# A nanobody against a Patescibacteria four helix bundle protein

The starting design was a 115-residue nanobody (VHH), modelled against the helices and an adjoining loop of a four helix bundle protein from the Patescibacteria group. All structures and outcomes here were computational predictions, and none was measured.

Target sequence, possibly one domain of the protein: MKKIFRFREWPVYQEALNFRNWVIENIVPLIPEEERYELTSQLKRALNSIILNIAEGAYRISDKDFAHFLNNSVTSLNEAVACFDICLKDKYINKNLHAEAITLSNNLAKQLIAFHKSLMR

Starting nanobody: QVQLVESGGGLVQAGGSLRLSCAASGFTFSSKYMYWYRQAPGKEREWVAAISPSGKRAEYADSVKGRFTISRDNAKNTVYLQMNSLKPEDTAVYYCYVFVNSAYWGQGTQVTVSA

Structure prediction before any mutation:
Amino acid sequence: MKKIFRFREWPVYQEALNFRNWVIENIVPLIPEEERYELTSQLKRALNSIILNIAEGAYRISDKDFAHFLNNSVTSLNEAVACFDICLKDKYINKNLHAEAITLSNNLAKQLIAFHKSLMR
Amino acid sequence: QVQLVESGGGLVQAGGSLRLSCAASGFTFSSKYMYWYRQAPGKEREWVAAISPSGKRAEYADSVKGRFTISRDNAKNTVYLQMNSLKPEDTAVYYCYVFVNSAYWGQGTQVTVSA
């Protein structure tokens, strides 16, 4: 039986889900409870937005509309990176964990940008 | 130059087991999520499993959960897929996948499960 929601098979969608899960498991637990409704909330919202923009773009009639939603995913990823920088500055995470987060962020950004470029051709 | 080379496919009876390997080179293997996909005849490619850079976290498609195990050896730059309790519907070409500067797919290895 054909799957209706084919975007779920896309490598960039799977990578975004795994990125979110990695952050939830490795970064979020180290953020103090005092940040629950501030930094933690902002980070989780940014992570969810990356994924939701990929999904919303998948139903667009034109590749240009889809490219617009992929750009929104990149913007949300930038917000997550800013959250990691704050976590490092406030010493919630160490330099090694921060470097891991940045490496995964760069890989996802490159995927989103490459996919965006393929739509604008 | 990024290369992914799958091996370990073959013909097996239902209920049997196979272990697939994917040898990777040309990129920093230990910094990447690695993926297995499969494509059955006449069907679209579907995601099967993913493993985190450290190997500590694995994710599976519902159709293979409990039967397949993904693992990696970062010293050997190799990702594995242990497939147990194989069913005829697992018959497909299995692909290793990574994104570095672009999408890279291996050549694939054929798995055929006979009734």
């Amino acid at each position: 039986m054909k799957k209706i929601f084919r975007f779920r098979e896309w490598p960039v969608y799977q990578e975004a889900l795994n990125f979110r899960n990695w952050v939830i498991e490795n970064i979020v637990p180290l953020i103090p409870e005092e940040e629950r409704y501030e930094l933690t909330s902002q980070l989780k919202r940014a992570l969810n937005s990356i994924i939701l923009n990929i999904a919303e773009g998948a139903y667009r009639i034109s590749d240009k509309d889809f490219a617009h939603f992929l750009n929104n995913s990149v913007t949300s990823l930038n917000e997550a990176v800013a959250c990691f920088d704050i976590c490092l500055k406030d010493k919630y995470i160490n330099k090694n964990l921060h470097a891991e987060a940045i490496t995964l962020s760069n890989n996802l950004a490159k995927q989103l940008i490459a996919f965006h470029k393929s739509l604008m051709r | 130059q990024v290369q992914l080379v799958e091996s370990g496919g073959g013909l097996v009876q239902a209920g049997g087991s196979l272990r697939l390997s994917c040898a990777a080179s040309g990129f920093t293997f230990s910094s990447k999520y690695m993926y297995w996909y499969r494509q059955a005849p006449g069907k679209e490619r579907e995601w099967v499993a993913a493993i985190s850079p450290s190997g500590k976290r694995a994710e599976y498609a519902d159709s293979v959960k409990g039967r397949f195990t993904i693992s990696r050896d970062n010293a050997k730059n190799t990702v594995y897929l242990q497939m147990n309790s194989l069913k005829p519907e697992d018959t497909a070409v299995y692909y290793c996948y990574v994104f570095v500067n672009s999408a890279y797919w291996g050549q694939g290895t054929q798995v055929t499960v006979s009734a």

Numbering runs sequentially along each chain and follows no antibody scheme. The binder's CDR1 lay against target Gln14, Glu15, Asn18, Leu104 and Asn107, while CDR2 reached Glu25 and CDR3 met Pro11, Lys110, Gln111 and Ala114. Its framework also took part, contacting target Lys3, Arg6, Glu9, Pro11 and Gln14.

Each mutant carried one swap in the binder and was compared with the reference, the best design up to that point.

## 1. Phe99 to Gln

Phe99 in CDR3 rested against target Lys110, Gln111 and Ala114. With Gln in its place, the mutant ranked far lower than the starting design and could not be placed reliably on the target. A flexible amide probably could not replace a flat ring lying on the methyl of Ala114 and the carbon stems of its neighbors.

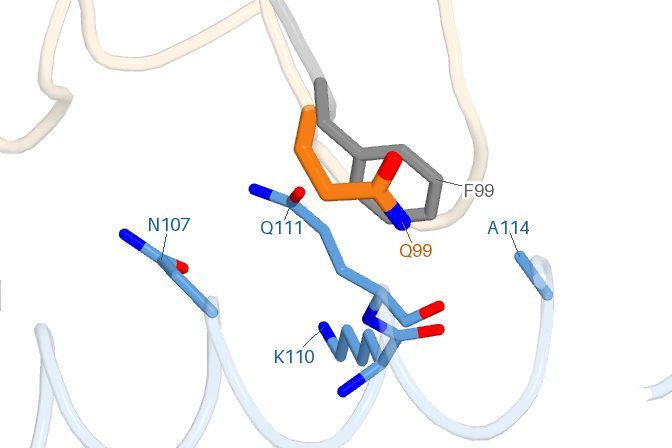
Phe99 to Gln near target Asn107, Lys110, Gln111 and Ala114, with the old side chain gray, the new one orange and target residues blue. Throughout, dashed lines are the polar contacts of just the one model drawn; the discussion ignores those that don't recur across predictions.

## 2. Lys32 to Arg

Lys32 in CDR1 lay against target Asn107 and hydrogen bonded to it. Predicted affinity was higher with Arg, and this mutant became the reference. Arg kept both interactions, although its positive charge came close to target Lys110. The contacts did not explain the gain, but the broader tip of Arg may have covered Asn107 better.

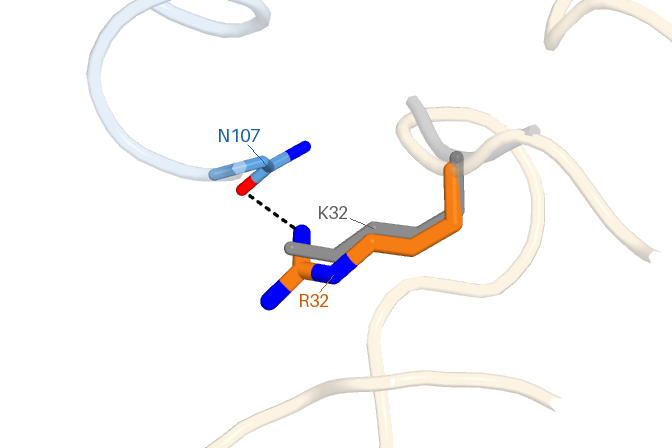
Lys32 to Arg beside target Asn107.

## 3. Ala103 to Pro

Ala103 in CDR3 had no lasting contact with the target. The Pro mutant ranked about level with the reference and was not kept. Pro also stayed clear of the target, and the loop apparently tolerated its stiffer backbone.

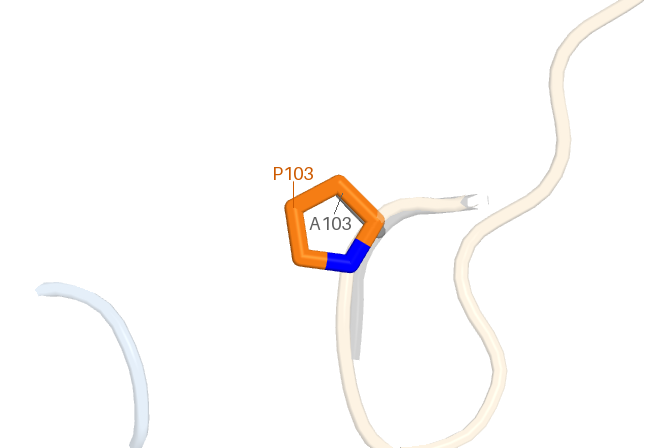
Ala103 to Pro, with no target residue near enough to draw.

## 4. Arg32 to Ser

Arg32 offered target Asn107 a hydrogen bond and close packing, with Lys110 nearby. The swap to Ser was computed to be strongly unfavorable, and the binding mode became uncertain. Ser removed the possible repulsion from Lys110 but was probably too short to lie against Asn107.

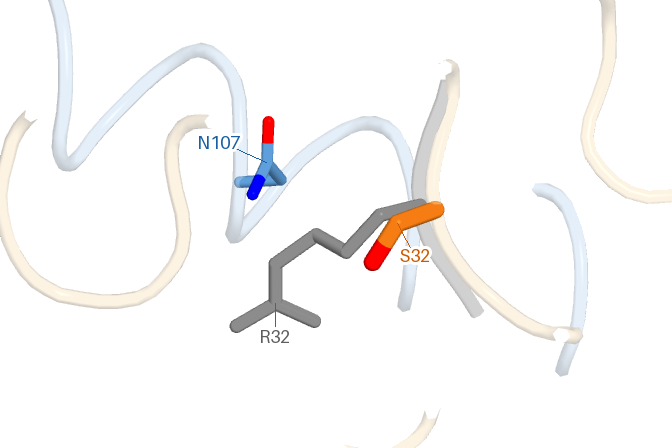
Arg32 to Ser beside target Asn107.

## 5. Tyr33 to Asp

Tyr33 in CDR1 hydrogen bonded to the backbone of target Asn18 and pressed against Asn18 and Leu104. The Asp mutant ranked far worse, with no dependable model of the complex. A short carboxylate would lack the ring's reach and be a poor neighbor for the nonpolar Leu104.

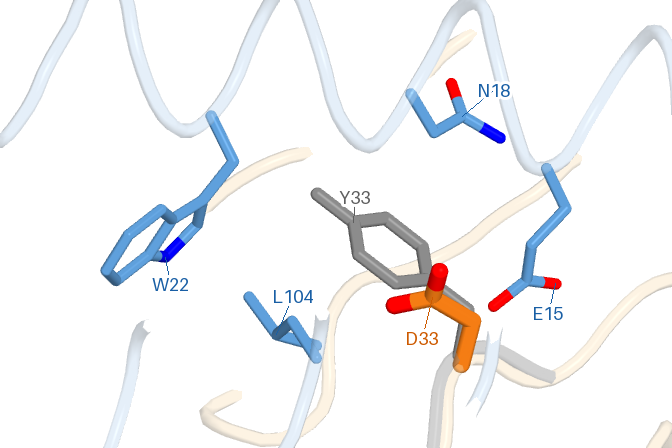
Tyr33 to Asp, overlaid on the reference pose, with target Glu15, Asn18, Trp22 and Leu104.

## 6. Phe99 to Leu

In the Arg32 reference, Phe99 still covered target Lys110, Gln111 and Ala114. Predicted affinity was much lower with Leu, and the binder's position was poorly defined. Since Leu is also hydrophobic, the patch seemed to need the size or flatness of the ring as well.

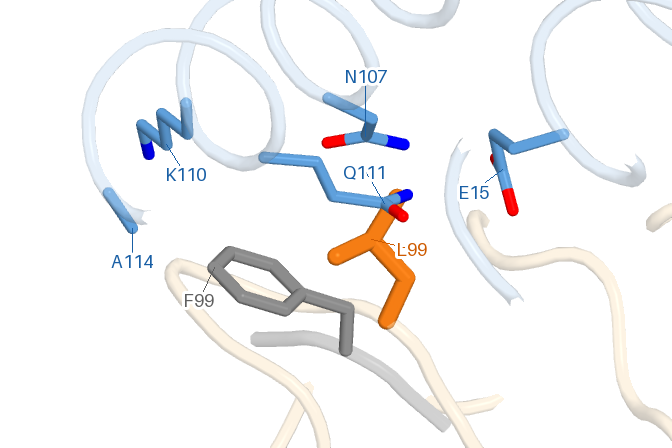
Phe99 to Leu, overlaid on the reference pose, with target Glu15, Asn107, Lys110, Gln111 and Ala114.

## 7. Tyr35 to Thr

Tyr35 in CDR1 hydrogen bonded to target Glu15 and Asn18 and leaned on Glu15. Thr ranked far lower and gave no trustworthy pose. It retained a hydroxyl, but presumably held it too close to the binder's backbone to reach either partner.

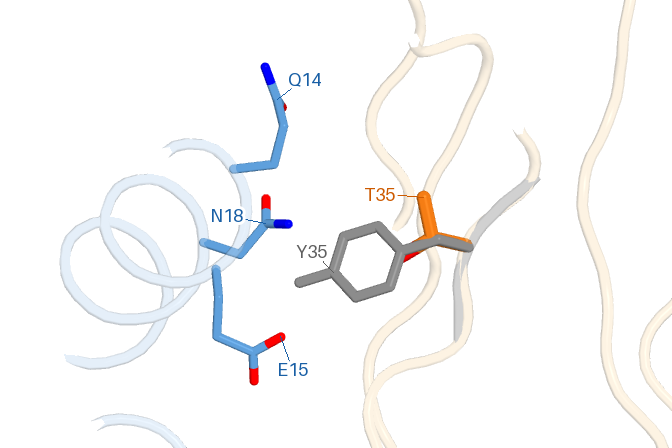
Tyr35 to Thr, overlaid on the reference pose, with target Gln14, Glu15 and Asn18.

## 8. Phe99 to Pro

Pro replaced the Phe99 ring that lay across target Lys110, Gln111 and Ala114. This swap was computed to be highly unfavorable, leaving the complex unresolved. Like Gln and Leu, Pro lacked a broad aromatic face, and it may also have distorted CDR3.

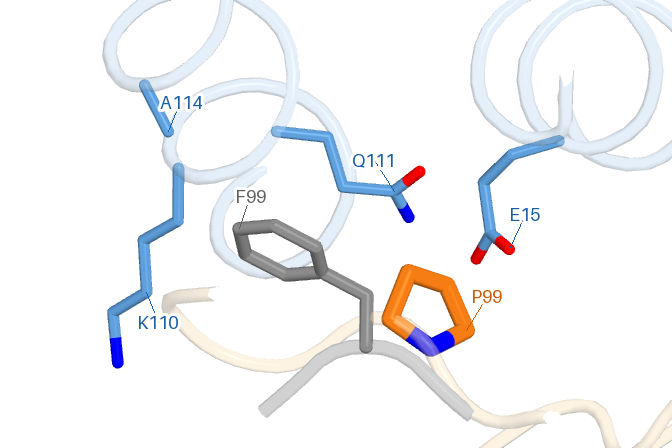
Phe99 to Pro, overlaid on the reference pose, with target Glu15, Lys110, Gln111 and Ala114.

## 9. Ser31 to Val

Ser31 in CDR1 touched the target through a hydrogen bond from its own backbone to Asn107. The Val mutant ranked higher and became the reference, carrying Arg32 with it. Val preserved that bond and added contact with target Thr103. Its methyl groups likely suited the methyl-bearing threonine, burying a little more nonpolar surface.

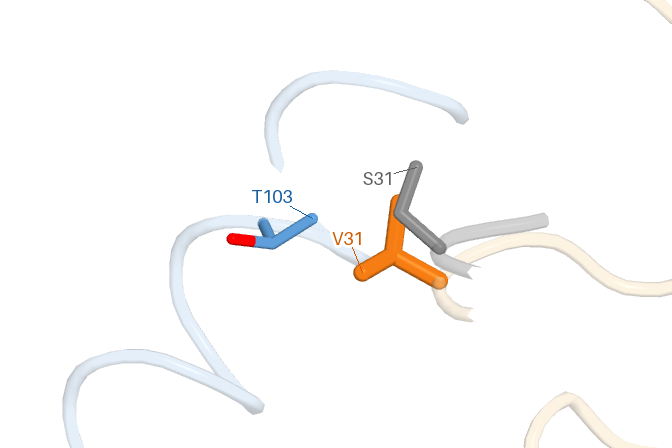
Ser31 to Val beside target Thr103.

## 10. Phe99 to Leu, with Val31

Leu was tried again at position 99, where Phe still contacted target Lys110, Gln111 and Ala114. The mutant ranked far below the reference, and its placement was again unreliable. The added contact at Val31 apparently could not make up for the missing ring.

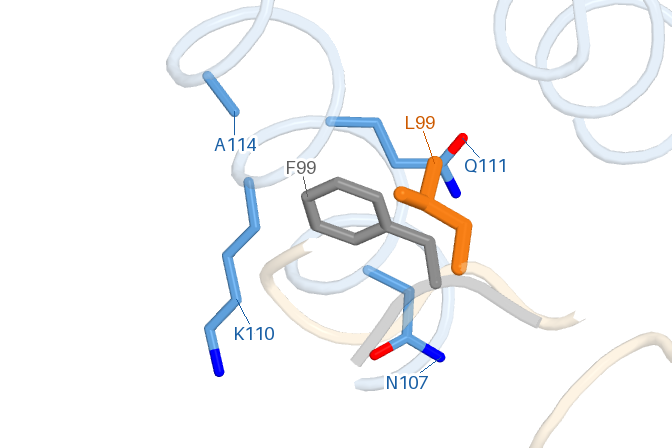
Phe99 to Leu, overlaid on the reference pose, with target Asn107, Lys110, Gln111 and Ala114.

## 11. Tyr97 to Asn

Tyr97 in CDR3 sat against target Pro11. With Asn, predicted affinity was far lower and no convincing arrangement emerged. Aromatic rings often stack well on proline, and the small amide probably left that surface uncovered.

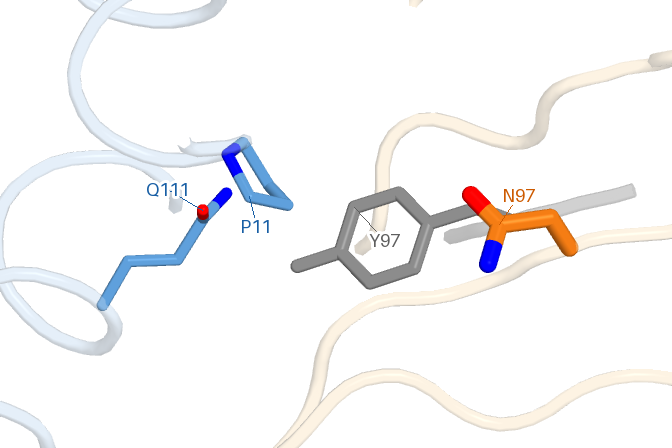
Tyr97 to Asn near target Pro11 and Gln111.

## 12. Arg57 to Ser

Arg57 in CDR2 lay alongside target Glu25 and formed a salt bridge with it. The Ser mutant ranked worse, though it still had a defined pose. Ser only grazed Glu25. Elsewhere, binder Glu44 gained contact with target Lys2, and binder Tyr97 hydrogen bonded to target Gln111, but these apparently did not offset the lost charge pair.

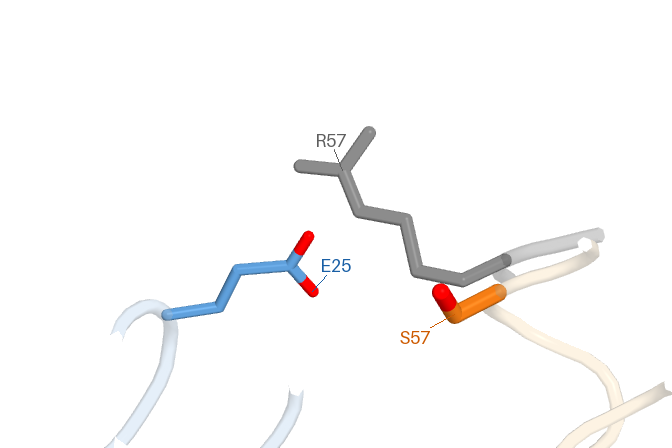
Arg57 to Ser beside target Glu25.

## 13. Val31 to Trp

Val31 touched target Thr103 while its backbone hydrogen bonded to Asn107. Trp ranked much lower, and the model could not settle on a binding mode. The space beside Thr103, which had accommodated Ser and Val, was probably too tight for an indole.

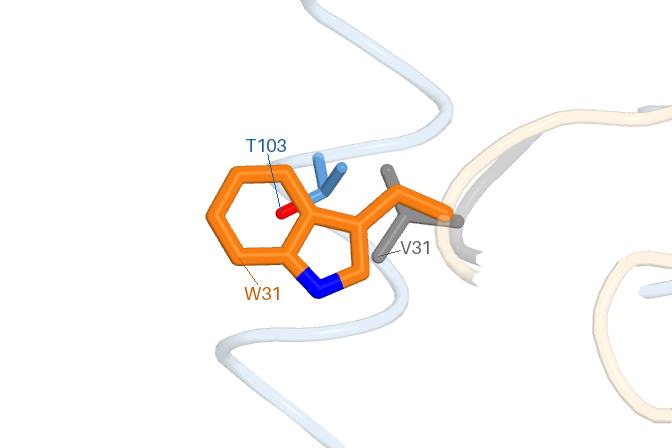
Val31 to Trp beside target Thr103.

## 14. Pro53 to Arg

Pro53 in CDR2 made only glancing contact with target Leu104. The Arg swap was computed to be very unfavorable, with no reliable pose. So light a contact did not explain the result. Pro may have shaped CDR2, or the long, charged Arg may have crowded the target helix.

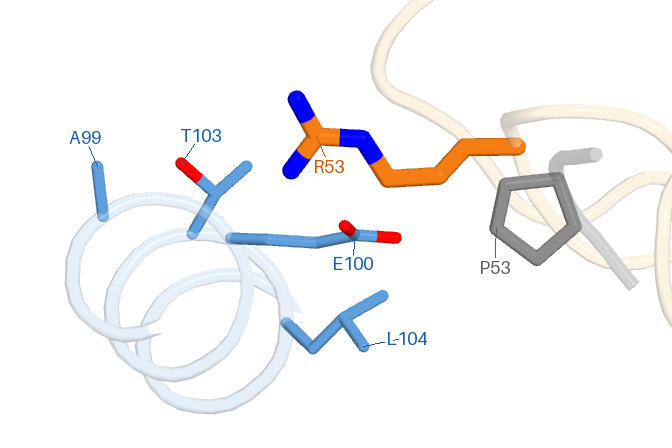
Pro53 to Arg near target Ala99, Glu100, Thr103 and Leu104.

## 15. Tyr33 to Leu

Tyr33 spanned target Asn18 and Leu104, with a hydrogen bond to the Asn18 backbone. Predicted affinity was much lower for the Leu mutant, whose orientation was uncertain. Leu could in principle suit Leu104, but it had no group to make that bond. Together with Asp, it suggested that both ring and hydroxyl were useful, although neither swap separated their roles.

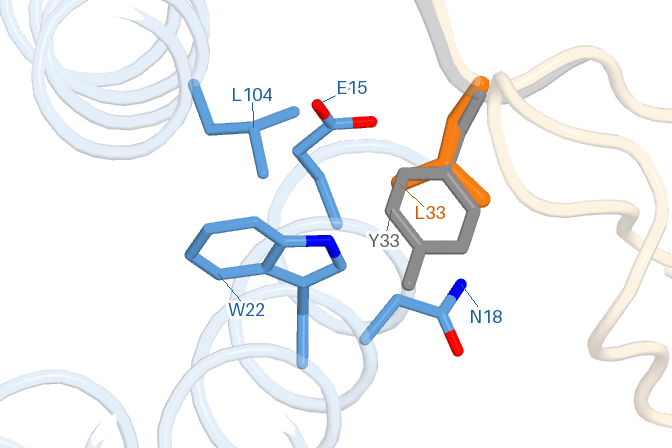
Tyr33 to Leu, overlaid on the reference pose, with target Glu15, Asn18, Trp22 and Leu104.

## 16. Tyr35 to His

Tyr35 was hydrogen bonded to target Glu15 and Asn18, with its side chain against Glu15. His ranked far worse and yielded no credible complex. Although aromatic and able to hydrogen bond, His is shorter than Tyr and, like Thr, probably could not bridge the two partners.

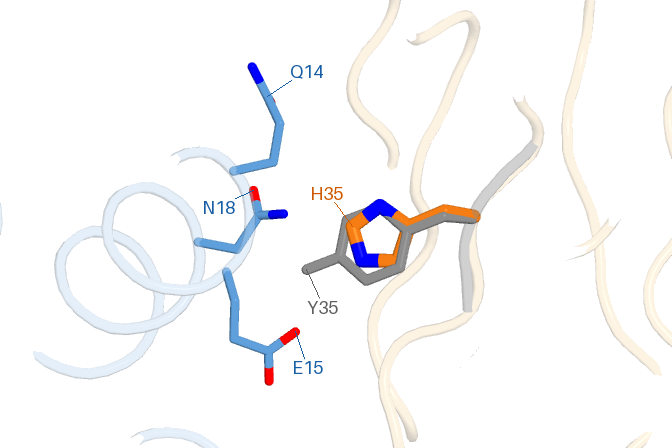
Tyr35 to His, overlaid on the reference pose, with target Gln14, Glu15 and Asn18.

## 17. Arg32 to Leu

In the Val31 reference, Arg32 only brushed target Asn107. The swap to Leu was computed to be favorable, and the mutant became the reference, retaining Val31. Leu settled against Asn107. Binder Tyr33 also gained contact with target Trp22, and the backbone of binder Phe99 hydrogen bonded to Asn107. A compact nonpolar side chain may have let the loops seat more closely.

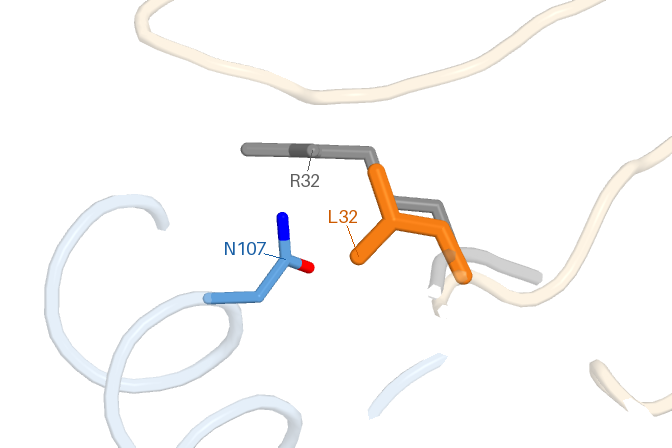
Arg32 to Leu beside target Asn107.

## 18. Tyr97 to Phe

Tyr97 rested on target Pro11, and the swap to Phe removed only its hydroxyl. The mutant ranked far lower and had no well-defined pose. Contact with Pro11 did not explain this, since the ring remained. The hydrogen bond to target Gln111 seen in mutant 12 hinted at a role for the hydroxyl, but it was not a steady feature of the reference.

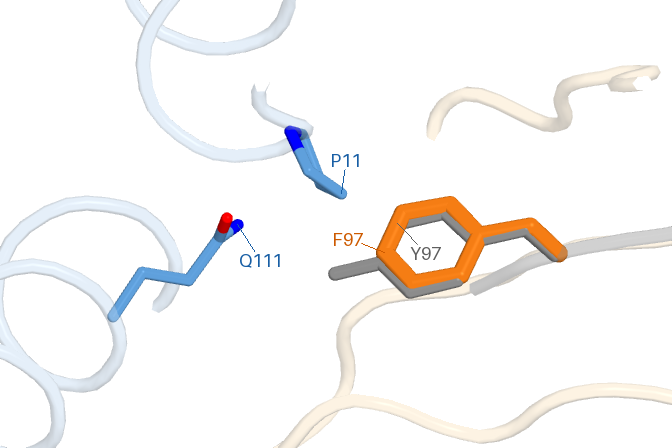
Tyr97 to Phe, overlaid on the reference pose, with target Pro11 and Gln111.

## 19. Leu32 to Gln

Leu32 sat against target Asn107. With Gln, predicted affinity was far lower and the binder could not be positioned with confidence. Gln is similar in size and can hydrogen bond, so nonpolar surface seemed to matter more. Leu and the long stems of Lys and Arg offered more of it than Gln or Ser did.

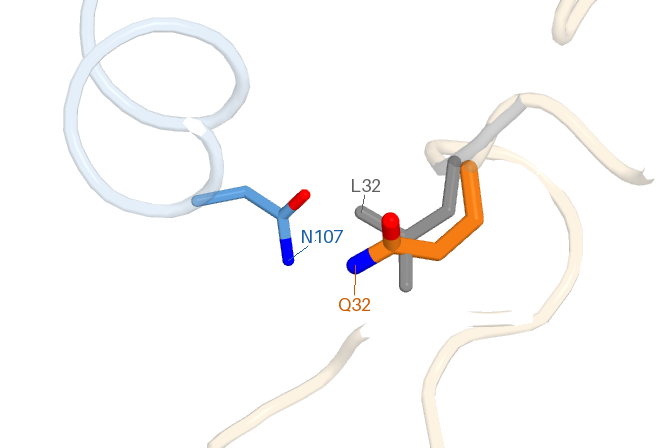
Leu32 to Gln beside target Asn107.

## The final design

The best design overall was mutant 17, which differed from the start by Ser31 to Val and Lys32 to Leu, the latter by way of Arg. It ranked far higher than the starting design, and its interface was predicted with confidence.

Final nanobody: QVQLVESGGGLVQAGGSLRLSCAASGFTFSVLYMYWYRQAPGKEREWVAAISPSGKRAEYADSVKGRFTISRDNAKNTVYLQMNSLKPEDTAVYYCYVFVNSAYWGQGTQVTVSA

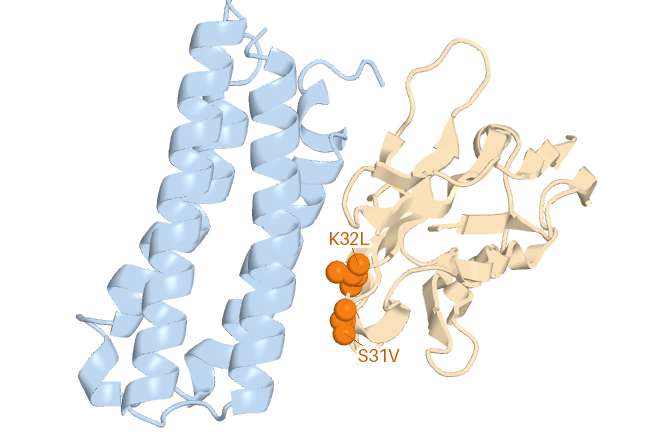
The final complex, with the target pale blue, the binder pale orange and the side chains that differ from the start as orange spheres.

## What the predictions favor

The predictions favored four aromatic anchors on the binder: Tyr33 against target Asn18, Trp22 and Leu104, Tyr35 bonded to Glu15 and Asn18, Tyr97 on Pro11, and Phe99 against Lys110 and Gln111. Every replacement tried at these positions ranked far lower, even Phe for Tyr97.

In CDR1, they favored modest nonpolar side chains, with Val31 against target Thr103 and Leu32 against Asn107. In CDR2, they favored the long, positive Arg57 opposite target Glu25, and Pro over Arg at 53.

The framework contacts persisted but were never tested by a swap. Binder Glu44 and Glu46 formed salt bridges with target Arg6 and Lys3, respectively, Arg45 hydrogen bonded to Arg6 through its backbone, Tyr37 and Trp47 hydrogen bonded to Glu9, and Trp105 helped cover Pro11.

On these predictions, a binder should avoid shrinking the aromatic anchors, placing a bulky ring at 31, using Ser or Gln at 32, or giving up the salt bridge at 57.